A nanobody against a bacterial DUF2493 domain protein

Our target is a DUF2493 domain-containing protein from bacteria, and the stretch we work with may be just one domain of it. DUF stands for "domain of unknown function".

Target sequence: MRYVVSGSRIWSPSGQRVIRSIIQRWVVGLPADTVIVHGGARGVDTWVQQTAELYELKTEIYYPDWKKHGKAAGVIRNQQMINTKPDRVAIFWNGTSRGTKDMIDRALKAGISVEVPLTGDVLHPPETIT

The binder is a nanobody, a single antibody domain that reaches its target mainly through three loops, CDR1, CDR2 and CDR3. Residues are numbered straight along each chain, not by an antibody scheme.

Starting binder: QVQLVETGGGLVQAGGSLRLSCAASGRTFSNYHMAWFRQAPGTEREFVALIGRDGSTLYADSVKGRFVISRDNDKNMAYLQMNSLKSEDTAIYYCGAKEYGRRRRPTSPSSIDYWGQGTQVTVSS

The two are predicted to dock like this:
């Protein structure tokens, strides 16, 4: 199973404690053969990477190429992760970060449901009219 | 083969501090998760703390905020700094090493490949 993960870089101290606990519970529930795909950013990406190391899950990291793409590097990297055809997307969003919103929008556009472990919600892509 | 030797246990009053050390012998220390477990009389070994190869840490809820695990790969050492000790912390403390690659729950004693002999920590009221 392939999971793309996205989340906010900036959290209050109390928010950080909560989200790191949620990440741990989420990782514990993953199948042993899971590959976690993330963008290598600080915050959620770093905490997911650290937890995956402890539980020995495979990771693939897609760093933005700021040198090549400048301001667009973040969104290009987000599309690269979606292009790996993940089975699921999980987001850990503080409600304001634009990079995490960009990932949500790209996942839904690609027909991929978005899991929100903090709330337990699942965001479903629009129905396709045939 | 890895051999582990714990030191630093002893008797301490509640509220006090101790630092446990775990010396490892072997060339592959950097490829191990290092852990501390503890066992009180009449109980099973329970997870205390874990430090990964990259320095990532995980703590049991009962010690979170009071204990700090660390490692020194150059010296083949792992440490457990225990602060604000309680009588409930009284136990034999075991250093454990888990080789990376087996993909088991790292908080389970069955995941540990090598154990030390243990060091007694006694917290008096």
């Amino acid at each position: 199973m392939r999971y793309v993960v996205s989340g906010s870089r900036i959290w209050s101290p109390s928010g950080q404690r909560v989200i790191r606990s949620i990440i741990q519970r989420w990782v514990v529930g993953l199948p042993a053969d899971t590959v976690i795909v993330h963008g290598g950013a600080r915050g959620v990406d770093t905490w997911v990477q650290q937890t995956a190391e402890l539980y020995e899950l495979k990771t693939e990291i897609y760093y933005p190429d700021w040198k090549k793409h400048g301001k667009a590097a973040g969104v290009i990297r987000n599309q690269q992760m979606i292009n790996t055809k993940p089975d699921r997307v999980a987001i850990f969003w503080n409600g304001t970060s634009r990079g995490t919103k960009d990932m949500i929008d790209r996942a839904l556009k690609a027909g991929i449901s978005v899991e929100v472990p903090l709330t337990g919600d699942v965001l479903h892509p629009p129905e396709t009219i045939t | 083969q890895v051999q582990l030797v714990e030191t630093g246990g002893g008797l301490v009053q509640a509220g006090g501090s101790l630092r446990l050390s775990c010396a490892a012998s072997g060339r592959t220390f950097s490829n191990y998760h290092m852990a501390w477990f503890r066992q009180a009389p009449g109980t099973e070994r329970e997870f205390v703390a874990l430090i990964g190869r990259d320095g990532s840490t995980l703590y049991a809820d009962s010690v979170k905020g009071r204990f700090v695990i660390s490692r020194d790969n150059d010296k083949n050492m792992a440490y457990l700094q225990m602060n604000s000790l309680k009588s409930e912390d009284t136990a034999i403390y075991y250093c454990g090493a888990k080789e990376y690659g087996r993909r088991r729950r790292p908080t389970s004693p069955s995941s540990i490949d090598y154990w030390g002999q243990g060091t007694q920590v006694t917290v008096s009221s």

Nothing here is measured: the structures are modelled, and each outcome is a computed prediction of binding, taken from how a model rates the interface.

Now the site. On the target, helical residues Q24, Q49, Q50, E53, L54 and Y55 sit alongside loop residues A32 and E56. So we have two acids, E53 and E56, next to a greasy patch at L54 and Y55, with glutamines around them. In the starting model, the binder's R53 in CDR2 forms a salt bridge with E53, and K98 in CDR3 forms one with E56. H33 in CDR1 hydrogen-bonds to the backbone of E53. L50 and L58 in CDR2 cover L54, Q24 and Y55, while Y100 and P106 in CDR3 lie against E56 and Y55. The backbones of G101 and R102 hydrogen-bond to E56. One oddity is the binder's D54, an acid sitting close to the target's acidic E53.

Each variant is compared with the template, meaning the best design so far. At first, that is the starting binder.

1. The first variant is R53N + K98Y. In the template, R53 pairs with the target's E53 and K98 pairs with E56, so the edits touch both salt bridges. The pair is predicted to be strongly destabilizing for binding, and the template stays. The model no longer settles on a reliable placement, so there are no new contacts to read. A likely reason is charge: two positive side chains facing two acids have been replaced by neutral ones. We can't divide the blame between them.

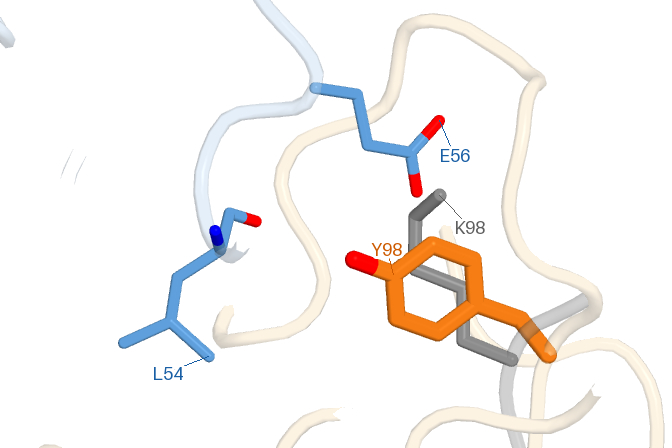
K98Y in CDR3, laid onto the earlier design's pose, with the old side chain in gray, the new one in orange, and target residues L54 and E56 in blue. These views use one predicted model apiece and draw its polar contacts as dashes; the description keeps to bonds found in a majority of the models.

2. Next is S56G, in CDR2. S56 rests against the target's Q50 and L54. The S56G variant of the binder is predicted to keep its affinity, more or less, and the template is unchanged. G56 makes only slight contact with Q50 and L54, while the neighboring D54 now packs against Q50. That new contact may offset what the serine gave up.

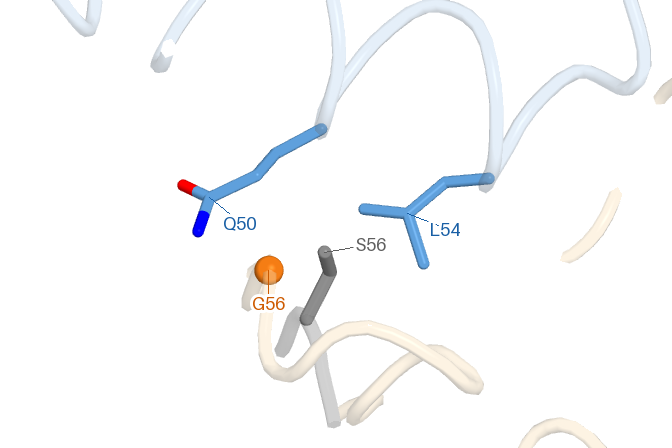
S56G in CDR2, with target residues Q50 and L54.

3. Same position, different side chain: S56L, replacing the serine that sits on Q50 and L54. Taken on its own, S56L appears to disfavor binding, and by a large predicted margin. The template stays. The model finds no placement it trusts. Leucine is greasy enough for L54, so size is the likelier problem: there may be little room here for a bigger side chain.

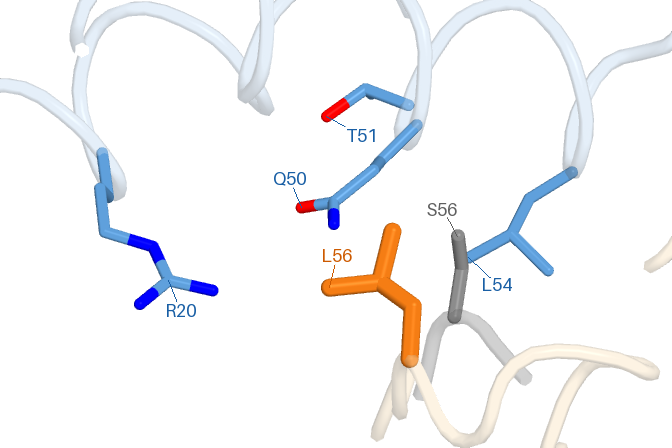
S56L in CDR2, with target residues R20, Q50, T51 and L54.

4. Now to CDR3, with R105K. R105 sits at the edge, making only a glancing contact with the target's V28. The edit is predicted to be neutral for binding, and the template is kept. K105 has no lasting contact with the target. That fits a side chain that contributed little to begin with, and the positive charge is the same either way.

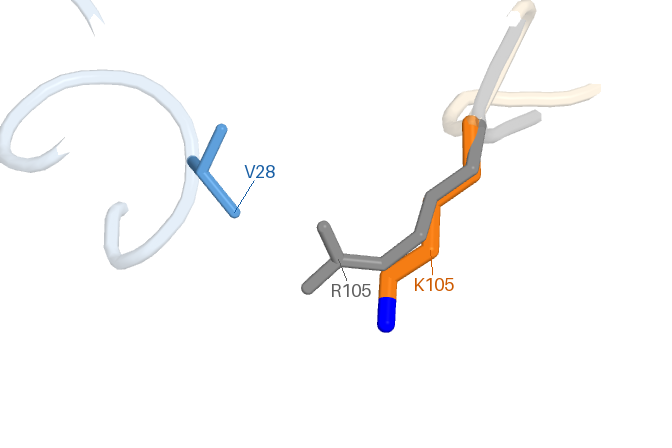
R105K in CDR3, with target residue V28.

5. This variant is S56R + P106V. S56 packs against Q50 and L54, and P106 against Y55. The double variant is predicted to lose a great deal of affinity, so the template stands. Its position on the target can't be modelled with confidence. The size of arginine at position 56 is a plausible cause, but P106V came along with it, so the two effects can't be separated.

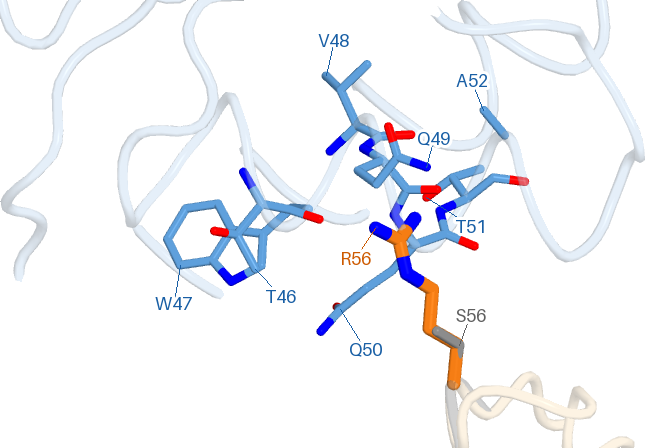
S56R in CDR2, laid onto the earlier design's pose, with target residues T46, W47, V48, Q49, Q50, T51 and A52.

6. Here S56G returns with a partner: S56G + T107G. S56 has its contacts with Q50 and L54, and T107, late in CDR3, only brushes Y55. Taken together, the edits appear to favor binding, a plain predicted gain, and this variant becomes the template. G56 still grazes Q50 and L54, and G107 has no steady contact. Elsewhere, D54 packs against Q50, and the side chain of R103 hydrogen-bonds to the backbone of A32. Since S56G alone came out about level, T107G seems to matter, alone or in combination. The contacts don't settle how.

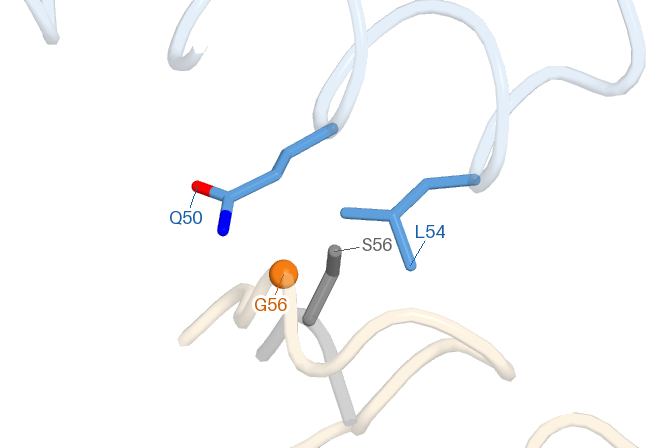
S56G in CDR2, with target residues Q50 and L54.

7. On the new template we try L50F + G56A. L50 packs against L54, while G56 makes light contact with Q50 and L54. The pair is predicted to be strongly destabilizing for binding, and the template holds. No dependable placement comes back. Both new side chains are larger than the old ones, but the edits were made together, and the contacts can't tell us which one does the harm.

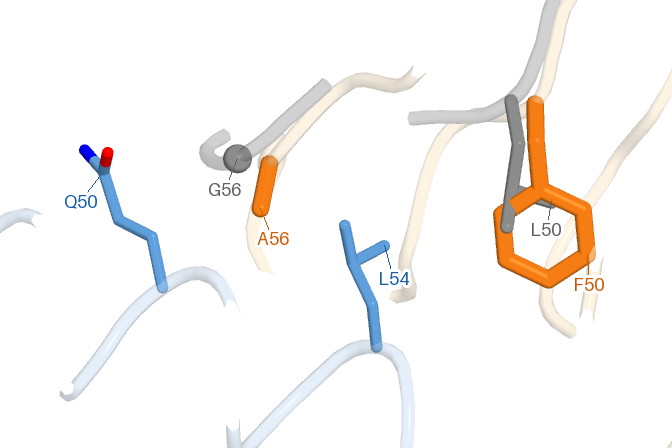
G56A and L50F in CDR2, with target residues Q50 and L54.

8. The next variant is G56T + G101S. G56 lightly touches Q50 and L54, and G101 uses its backbone to hydrogen-bond to E56. This variant of the binder is predicted to lose affinity, again by a wide margin, and we keep the template. The model can't place it reliably. Each edit adds a side chain where glycine had none, so crowding is a fair guess, at either position or both.

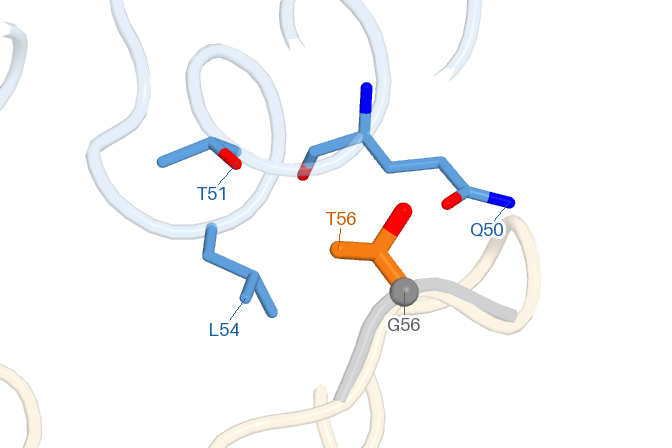
G56T in CDR2, laid onto the earlier design's pose, with target residues Q50, T51 and L54.

9. Now Y100N, in CDR3. In the current template, Y100 lies against both target acids, E53 and E56. Taken on its own, Y100N appears to disfavor binding, a plain predicted loss, and the template stays. N100 still reaches E53 and E56, but only just. Asparagine is smaller and has no aromatic ring, so it probably covers the two glutamates less well.

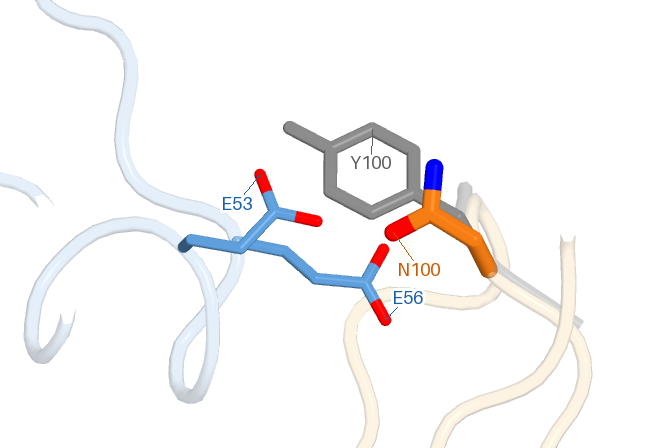
Y100N in CDR3, with target residues E53 and E56.

10. Back to CDR2, with L50W. L50 packs against L54. The edit is predicted to be stabilizing for binding, a plain gain, and L50W is carried into the template. The contacts don't explain this one: W50 makes less contact with L54 than the leucine did, and no new contact appears elsewhere.

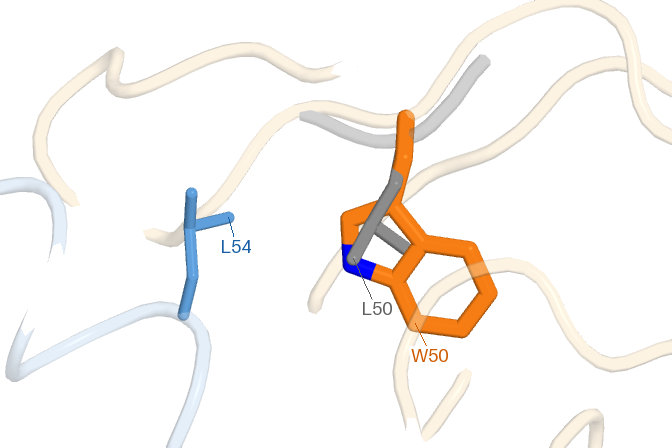
L50W in CDR2, with target residue L54.

11. Then G52Y, also in CDR2. G52 barely meets L54. The G52Y variant of the binder is predicted to lose much of its affinity, and the template stays. There is no trustworthy placement to inspect. The likely issue is size, with a large aromatic side chain going in where there was none.

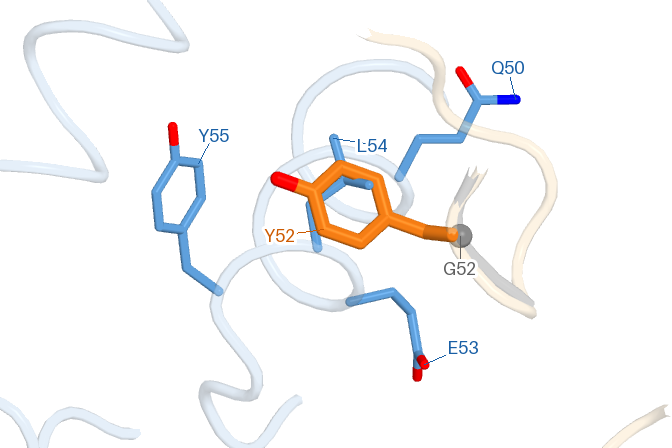
G52Y in CDR2, laid onto the earlier design's pose, with target residues Q50, E53, L54 and Y55.

12. In CDR3, we try R103K. R103 has two links to the target: its side chain hydrogen-bonds to the backbone of A32, and its own backbone hydrogen-bonds to E56. Taken on its own, R103K appears to favor binding, a plain predicted improvement, so it joins the template. K103 keeps the backbone bond to E56 but loses the one to A32. Meanwhile, H33 gains a hydrogen bond to E53 and packs against it. That stronger hold on E53 may outweigh the lost bond.

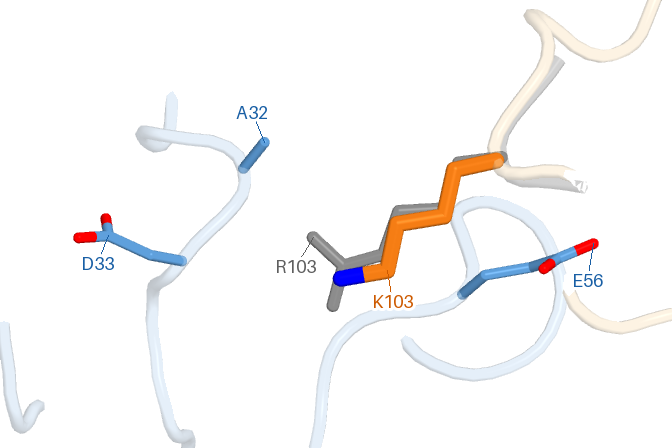
R103K in CDR3, with target residues A32, D33 and E56.

13. Position 100 again, now with Y100K. Y100 packs against E53 and E56, and the edit puts a positive charge beside those acids. It is predicted to be destabilizing for binding, a plain loss, and the template stays. K100 just grazes E56. There are gains: W50 packs against L54, and D54 hydrogen-bonds to Q49 and, through its backbone, to Q50. But H33 loses its bond to the backbone of E53, and L58 comes away from Q24 and L54. Charge, it seems, doesn't make up for the missing ring.

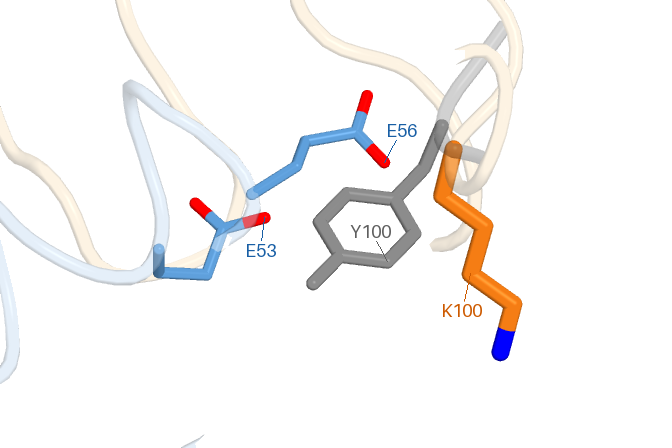
Y100K in CDR3, with target residues E53 and E56.

14. Next, R53A. In the template, R53 holds E53 with a salt bridge, a backbone hydrogen bond and packing. The R53A variant of the binder is predicted to lose affinity, and the drop is large. The template stays. The model offers no confident placement. Alanine has no charge to offer E53 and little bulk, so the lost salt bridge is the natural suspect, this time with no second edit to confuse matters.

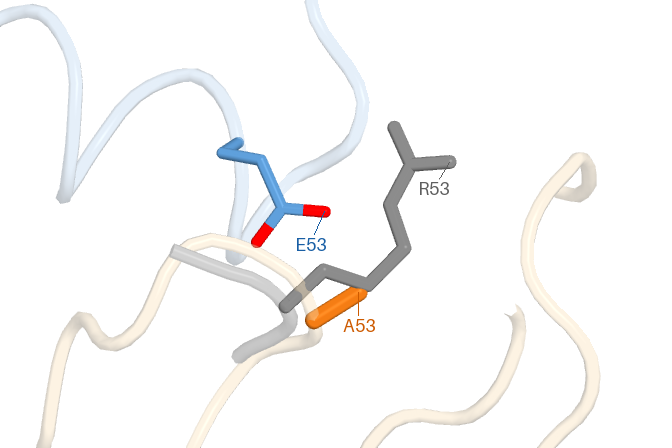
R53A in CDR2, laid onto the earlier design's pose, with target residue E53.

15. The last variant is G52S + D54E. G52 lightly touches E53 and L54, and D54 packs against Q50 and E53 despite sharing E53's negative charge. Together, the edits appear to disfavor binding, with a large predicted loss, and the template is unchanged. No reliable placement emerges. Both new side chains are bigger and the negative charge remains, so crowding is possible, but neither edit can be singled out.

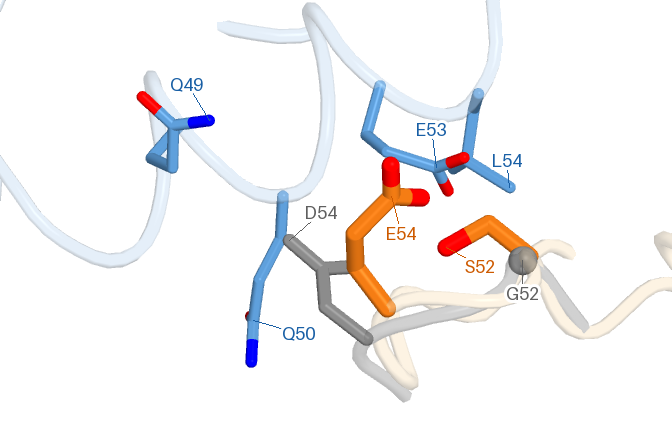
D54E and G52S in CDR2, laid onto the earlier design's pose, with target residues Q49, Q50, E53 and L54.

The best design overall is therefore the R103K variant, which carries S56G, T107G, L50W and R103K. It is predicted to bind far better than the starting binder, and its modelled interface is a confident one.

Final binder: QVQLVETGGGLVQAGGSLRLSCAASGRTFSNYHMAWFRQAPGTEREFVAWIGRDGGTLYADSVKGRFVISRDNDKNMAYLQMNSLKSEDTAIYYCGAKEYGRKRRPGSPSSIDYWGQGTQVTVSS

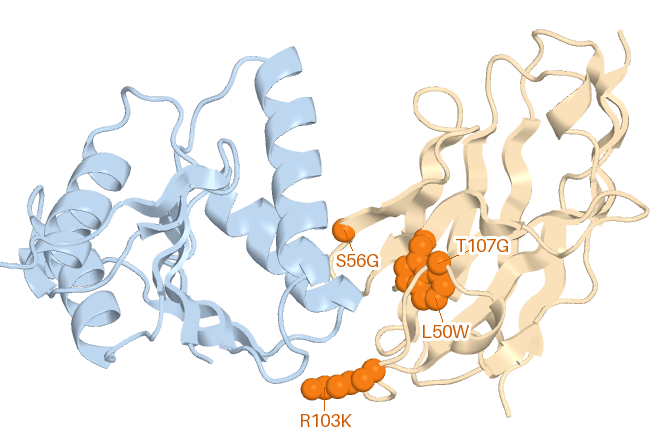
The whole final complex, with the target in pale blue, the binder in pale orange, and the side chains that differ from the start as orange spheres.

So what does this target want from a binder? Above all, the predictions favor a firm grip on its two acids. For E53, that means a positive side chain at position 53: arginine serves, and alanine alone costs a great deal. H33 helps from CDR1, though it was never varied. For E56, K98 supplies the charge, but it was only changed along with R53, so its own weight is unknown. The backbones of G101, R102 and K103 also bond to E56.

Position 100 favors an aromatic side chain lying across both acids. Neither asparagine nor lysine replaces tyrosine there.

In CDR2, the predictions favor keeping things small. At position 56, serine and glycine come out about level, and leucine alone fails badly. Arginine, alanine and threonine fail too, but always with a second edit. At position 52, glycine looks best: tyrosine alone is very costly, and serine failed alongside D54E.

Position 50 favors tryptophan over leucine, for reasons the contacts don't show, and phenylalanine was only tried with G56A. Position 103 favors lysine over arginine, while position 105 accepts either. T107G looks useful, but was only seen with S56G. L58 and P106 cover the greasier side of the site, around L54 and Y55. L58 was never varied, and P106 only together with S56R.

What to avoid, then, is removing the positive charge at 53, giving up the ring at 100, or adding bulk at 52 or 56.